The target was hemagglutinin from Comamonadaceae: MPQSDLRQAYEAAVAALGDEVAAMLADGASEEQAARLAVARRNLLKQQWRDHTPPEVLARIEARSLAQYGHVLGPTVEQLRAAGKSWREILRSAAKPGGGPGHW

The starting design was a 90-residue minibinder: MSWDERFDAIAARGAGRVSDEELQDAFWAQYHPSDDEEYVLYLEDAVETFPPEYRAVYRRLVELRLRFIRRSGDEDRDLVRRAEELLREV

Modelled complex:
Amino acid sequence: MPQSDLRQAYEAAVAALGDEVAAMLADGASEEQAARLAVARRNLLKQQWRDHTPPEVLARIEARSLAQYGHVLGPTVEQLRAAGKSWREILRSAAKPGGGPGHW
Amino acid sequence: MSWDERFDAIAARGAGRVSDEELQDAFWAQYHPSDDEEYVLYLEDAVETFPPEYRAVYRRLVELRLRFIRRSGDEDRDLVRRAEELLREV
């Protein structure tokens, strides 16, 4: 299995999410609406990516995320807002490339 | 024993004898983090358990991810702070 092909497919899906968010904003969606959708869609992509993550690694990451945020996929939108992040910061973070081979 | 077979190979060669790209590729092949948040969570977990002979490799991994966090769009200040704290621990 070529690692770069799987990673490139994942990053293409994240880029497509970014395009979708831009289209939503252009169509008049609020930044809150775009951010909530972006986070939900990114979480689906992260769940799908986890099918390729070794189970022991996944278990450790989920345990740390659960201990830190109460949730296995990282902080919720509500937690990010409570920490002072704007809707724009949240939507940009959700659509940010994950960074892997070829992006260093 | 070893927490990372790929890091065993890098440590055997010496941390200074591998490129940044080679080190990052070894990490990705083993751990597959989906984003900066997962990368930082794994590094925070690993700092508690890595063997002393991997200290230079670990430091390089944190430094390289911190550089990526700063380059790849809006800088996530919480992730920067957490990565910088890891560098102080090592």
């Amino acid at each position: 299995m070529p690692q770069s092909d799987l990673r490139q497919a994942y990053e293409a899906a994240v880029a497509a999410l970014g395009d979708e968010v831009a289209a939503m904003l252009a169509d008049g969606a609020s930044e809150e609406q775009a951010a909530r959708l972006a986070v939900a869609r990114r979480n689906l992509l992260k769940q799908q990516w986890r099918d390729h993550t070794p189970p022991e690694v996944l278990a450790r990451i989920e345990a740390r995320s659960l201990a830190q945020y109460g949730h296995v996929l990282g902080p919720t939108v509500e937690q990010l807002r409570a920490a002072g992040k704007s809707w724009r910061e949240i939507l940009r973070s959700a659509a940010k490339p994950g960074g892997g081979p070829g992006h260093w | 024993m070893s927490w990372d077979e790929r890091f065993d190979a890098i440590a055997a060669r010496g941390a200074g004898r591998v490129s940044d790209e080679e080190l990052q590729d070894a990490f990705w092949a083993q751990y597959h983090p989906s984003d900066d948040e997962e990368y930082v969570l794994y590094l925070e977990d690993a700092v508690e358990t890595f063997p002393p002979e991997y200290r230079a490799v670990y430091r390089r991994l944190v430094e390289l991810r911190l550089r990526f966090i700063r380059r790849s769009g809006d800088e996530d200040r919480d992730l920067v702070r957490r990565a910088e704290e890891l560098l102080r621990e090592v």

The site combined a helical face rich in positive charge (target Arg7, Lys46, Arg50, Arg60 and Arg64), a hydrophobic patch at Val57 and Ile61, and a glycine-rich tail running from Lys96 to Trp104. Every structure here, and every gain, loss or tie, was computed rather than measured. Each variant was built on the running best, and its substitutions were kept only if it took over that role.

Glu21Ala, Phe68Asp and Arg82Leu severely compromised predicted affinity. The binder's Phe68 had rested against the target's tail, whereas aspartate only grazed it. Ala21 gave up contact with target Trp104, and Leu82 lost a hydrogen bond to target Tyr69. Any of these losses could have contributed.

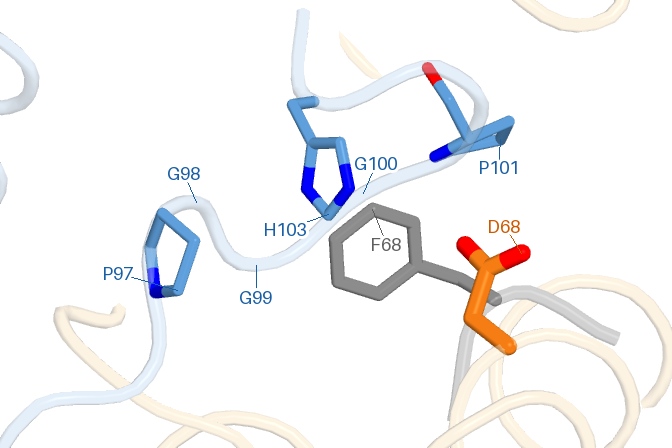
Phe68Asp beside target Pro97 to Pro101 and His103, with the old side chain gray, the new one orange and the target blue. Dashes in these pictures mark polar contacts in a single prediction; the text follows the consensus of the predictions, so the two can differ.

After Glu44Asp and Glu75Lys, the binder was expected to bind more loosely. Asp44 gained a salt bridge to target Arg64, while position 75 had no lasting contact either way. The cost may have arisen elsewhere, as binder Asp74 lost its bridge to target Arg92.

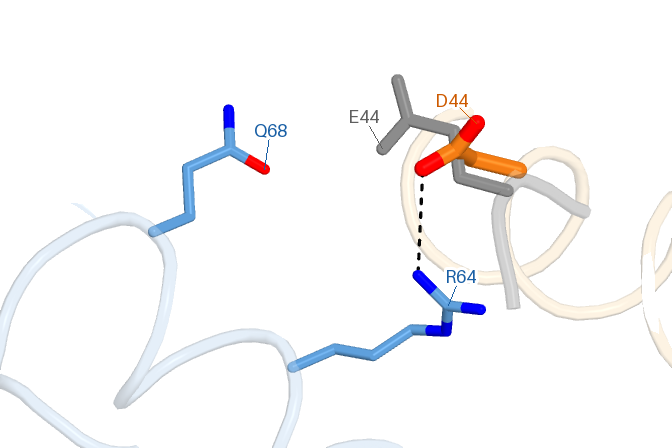
Glu44Asp near target Arg64 and Gln68.

With Leu41Pro and Arg71Lys, the modelled binder held the target less firmly. Leu41's packing against target Ser65 disappeared, as did Arg71's hydrogen bond to the backbone of target Trp104, and the binder shifted position. Proline lacks a backbone hydrogen-bond donor and may have distorted the binder's third helix.

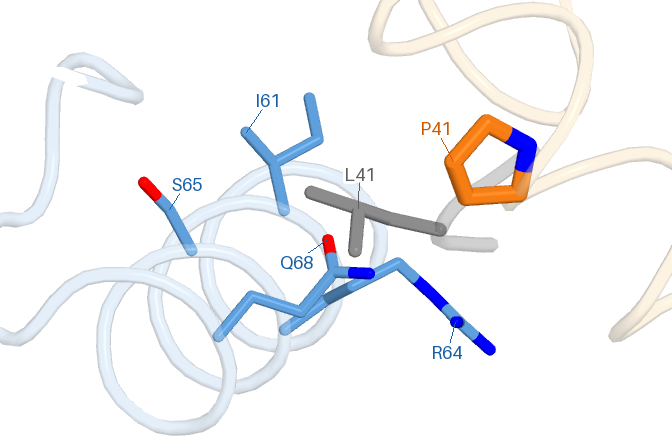
Leu41Pro facing target Ile61, Arg64, Ser65 and Gln68.

Gln30Leu, Ser34Gly and Phe50Gln left predicted affinity about the same, so the starting design stayed in place. Position 34 bonded to target Tyr10 through its backbone, which glycine could still do, adding a bond to target Arg42. Positions 30 and 50 made glancing contact at most.

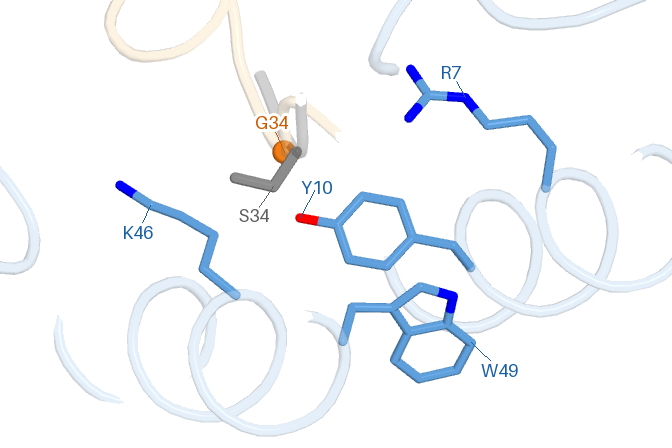
Ser34Gly among target Arg7, Tyr10, Lys46 and Trp49.

His32Asn and Glu37Gln moved predicted binding upward. In the loop after the binder's second helix, histidine had leaned on target Trp49 and Pro54; asparagine's compact amide hydrogen-bonded to target Thr53 and the Trp49 backbone. Gln37 kept the bond to target Tyr69 and added one to Lys46. Either amide could explain the gain, and both entered the running best.

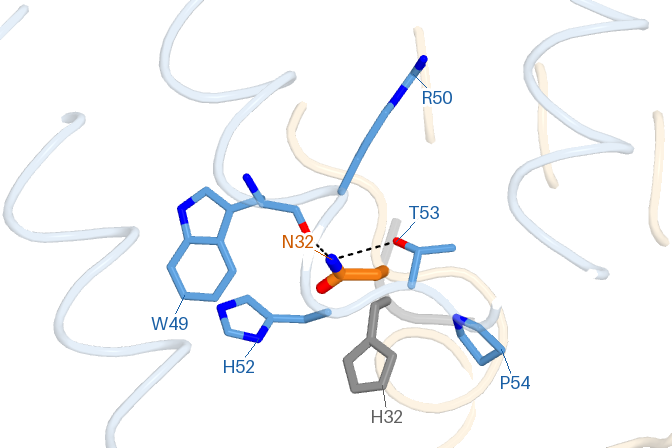
His32Asn beside target Trp49, His52, Thr53 and Pro54.

Ser34Gly, Phe68Tyr and Gly73Glu improved computed affinity, and all three were carried forward. Tyr68 preserved aromatic packing on the target's tail and added a hydrogen bond to the Pro97 backbone, a plausible benefit of a hydroxyl beside an exposed main chain. Gly34 kept the existing backbone bonds, and Glu73 came just within reach of target Arg92. Their separate contributions were not resolved.

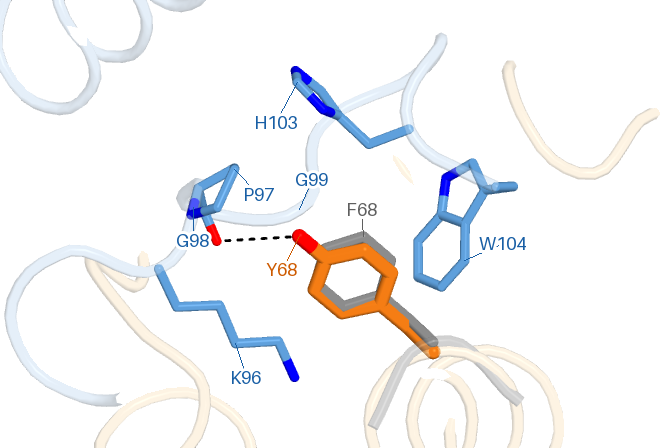
Phe68Tyr against target Lys96 to Gly99, His103 and Trp104.

After Glu21Lys, Asp25Glu and Leu41Phe, binding was predicted to loosen. Phe41 reached more of the target than leucine had, adding Ile61 and Tyr69. However, Lys21 withdrew from target Pro101, and Glu25 lost the salt bridge to target Arg7 despite keeping its charge.

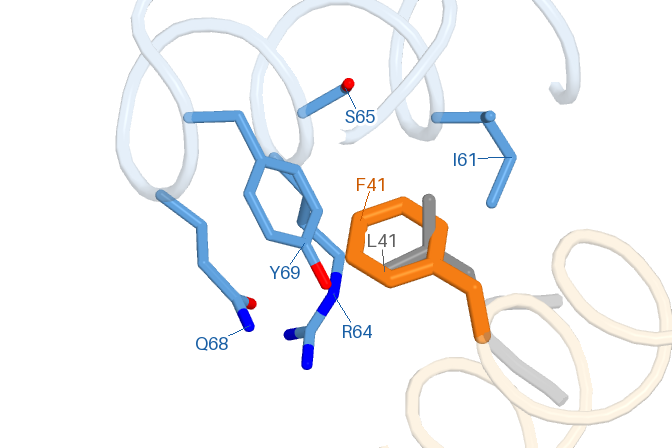
Leu41Phe among target Ile61, Arg64, Ser65 and Tyr69.

With Asp25Leu and Gln37Val, the binder's computed grip weakened. Val37 retained contact with target Pro75 and added Tyr69. Leu25 traded the salt bridge to target Arg7 for packing against Pro101, possibly a poor exchange.

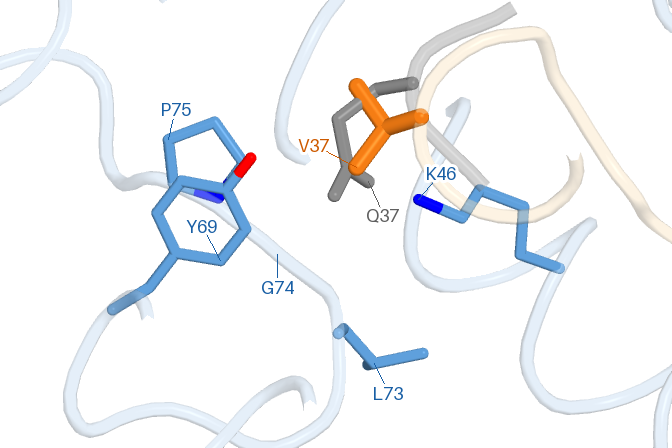
Gln37Val near target Lys46, Tyr69 and Pro75.

Gln24Tyr and Gln30Ile sharply decreased predicted affinity. Tyr24 kept glutamine's contacts with the target's tail and added target Arg7, while position 30 stayed peripheral, so the local contacts did not explain the drop. Elsewhere, binder Asn32 lost its hold on target Thr53.

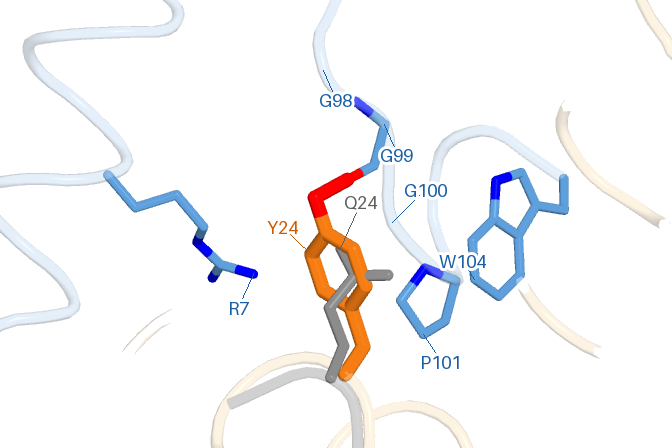
Gln24Tyr beside target Arg7, Gly98 to Pro101 and Trp104.

For Trp3Tyr and Tyr54His, the predicted direction of binding was downward. Tyr3 made new contacts with target Val57 and Arg60, and binder position 54 remained outside the interface. The penalty may have been indirect, since binder Gln24 and Asn32 each lost a hydrogen bond to the target's backbone.

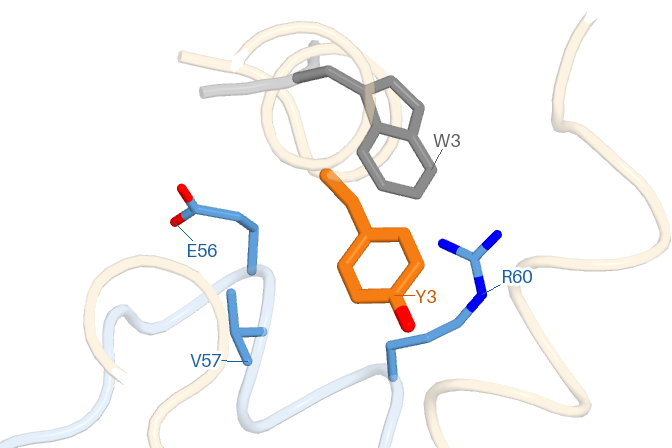
Trp3Tyr near target Glu56, Val57 and Arg60, with the old binder laid onto the new pose.

Gln30Ile and Glu38Asp compromised modelled affinity. The shorter Asp38 still paired with target Lys46 and Arg50 but no longer lay along Lys46, and position 30 again only skimmed the surface. Binder Asn32 exchanged its bonds to target Trp49 and Thr53 for one to His52, suggesting a less favorable fit of that loop.

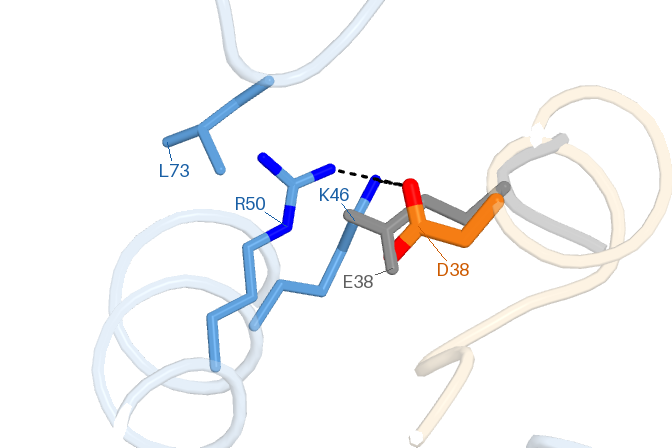
Glu38Asp facing target Lys46, Arg50 and Leu73.

After Arg6Gly and Asp25Phe, looser binding was expected. Phe25 touched target Ser4 in place of the salt bridge to Arg7. Gly6 gave up only a faint contact with target Gln3, although glycine's flexibility could also have unsettled the binder's first helix.

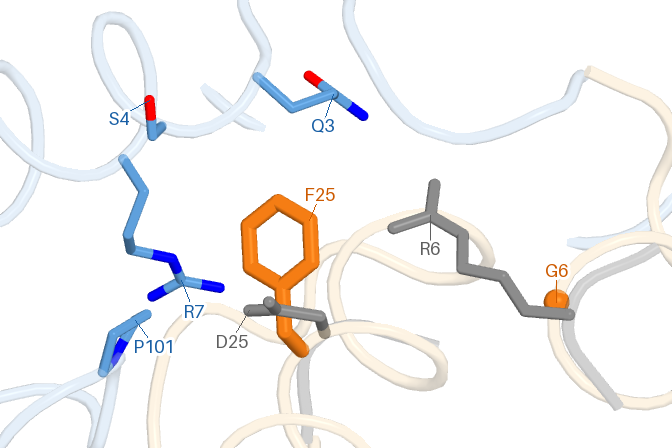
Asp25Phe and Arg6Gly with target Gln3, Ser4, Arg7 and Pro101.

With Glu48Leu and Asp74Lys, the binder was predicted to hold on less firmly. Lys74 turned a like-charge encounter with target Glu89 into a salt bridge but surrendered the bridge to Arg92. Meanwhile, target Arg64 lost its bridges to binder positions 48 and 45, which may have outweighed any benefit.

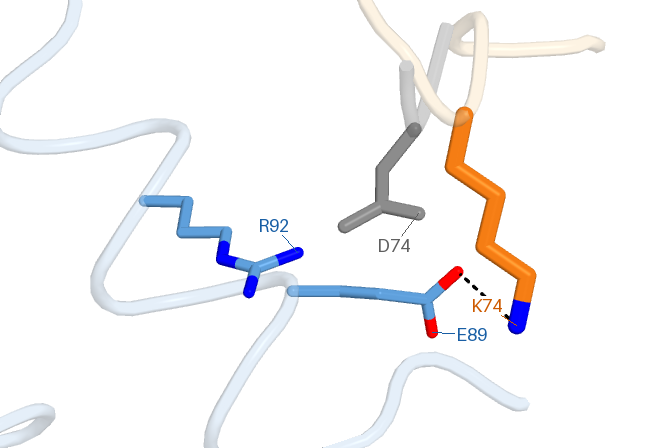
Asp74Lys beside target Glu89 and Arg92.

Trp3Tyr, Glu38Asp and Glu75Val greatly decreased computed affinity. Positions 3 and 75 had no stable target contact before or after, and Asp38 again kept its salt bridges while losing packing. Binder Asn32 and Tyr42 lost hydrogen bonds to target Thr53 and Arg50, respectively, though the size of the drop was hard to explain from contacts alone.

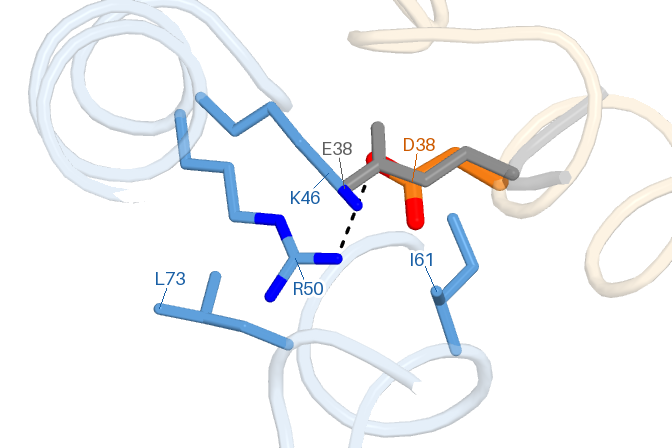
Glu38Asp among target Lys46, Arg50, Ile61 and Leu73.

Gln24Asp, Gln30Val and Glu48Tyr sent predicted binding downward. Asp24 paired with target Arg7 but let go of Gly99, Gly100 and Trp104. Neutral Tyr48 could not replace the salt bridge to target Arg64, and Val30 stayed marginal. The new charge pair apparently failed to cover the losses.

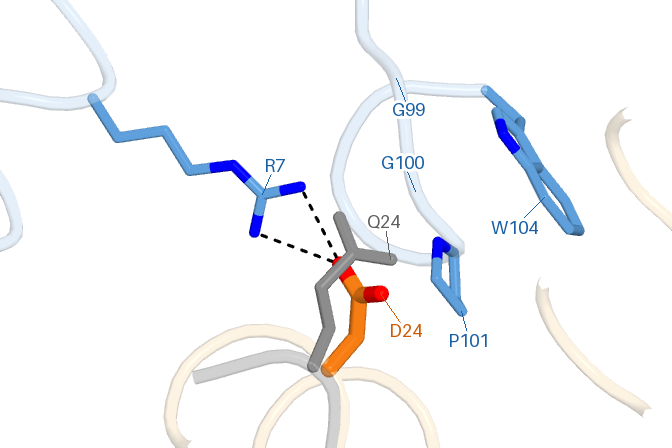
Gln24Asp near target Arg7, Gly99 to Pro101 and Trp104.

Asp25Met, Tyr68Val and Asp76Tyr badly compromised predicted affinity. Small Val68 retained only Trp104 of the target residues that tyrosine had spanned. Met25 and Tyr76 removed salt bridges to target Arg7 and Lys85, and Tyr76's new contacts with target Ser93 and Lys96 seemed insufficient compensation.

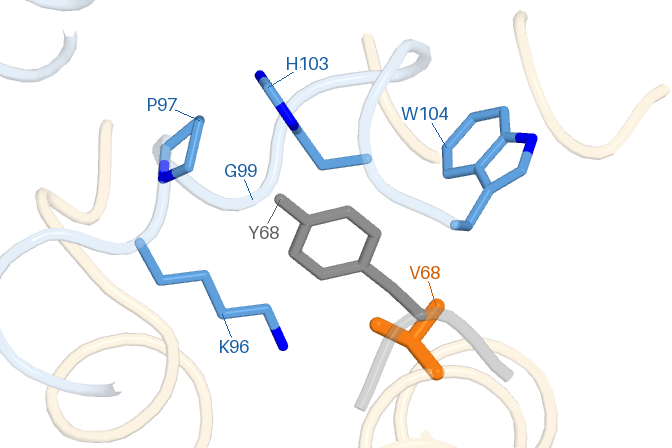
Tyr68Val against target Lys96, Pro97, Gly99, His103 and Trp104.

After Tyr31Ile, Glu38Gln and Glu44Phe, the binder was expected to bind far more loosely. Ile31 left the target's Val57 and Ile61 patch, and uncharged Gln38 lost the bridges to target Lys46 and Arg50. Phe44 settled against target Arg64, probably too little to offset losing both hydrophobic and electrostatic contacts.

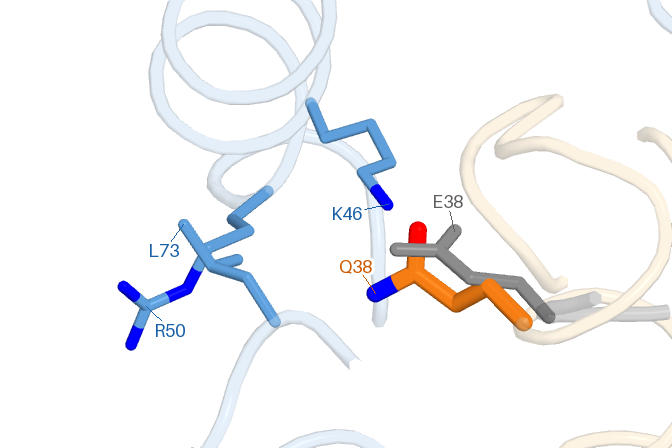
Glu38Gln facing target Lys46, Arg50 and Leu73.

The overall best design carried His32Asn, Ser34Gly, Glu37Gln, Phe68Tyr and Gly73Glu. It was predicted to bind far better than the start, with a confidently modelled interface.

Its sequence was: MSWDERFDAIAARGAGRVSDEELQDAFWAQYNPGDDQEYVLYLEDAVETFPPEYRAVYRRLVELRLRYIRRSEDEDRDLVRRAEELLREV

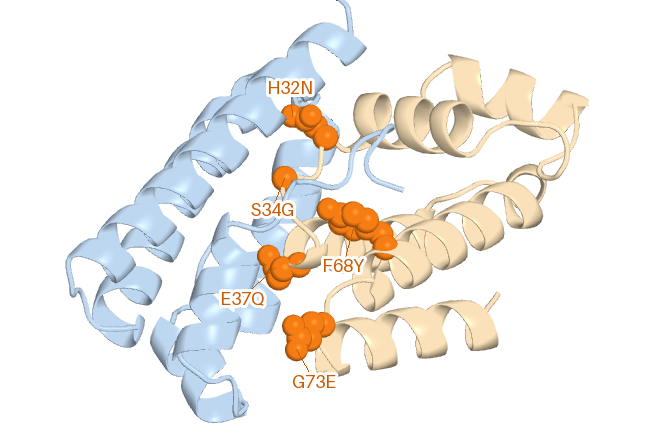
The final complex, with the target pale blue, the binder pale orange and side chains that differ from the start as orange spheres.

For this target, the predictions favored acidic side chains facing its positive charges: binder Asp25 at target Arg7, Glu38 at Lys46 and Arg50, Asp45 and Glu48 at Arg64, and Asp76 at Lys85. They also favored hydrogen-bond donors that reached the target's backbone, notably binder Asn32 at target Trp49, Gln24 at Gly99 and Tyr68 at Pro97. Aromatic rings supplied broad packing, with binder Tyr31 and Tyr42 on the hydrophobic patch and Tyr68 along the tail.

Because substitutions always came in groups, these preferences remain inferences. The predictions argued against removing the acids at binder positions 25, 38 and 48, changing their length at 25 or 38, replacing the ring at 68 with a small side chain, or putting proline in the third helix. Extra hydrophobic contact was not favored when it came at the expense of established salt bridges or the hydrogen bonds around binder Asn32.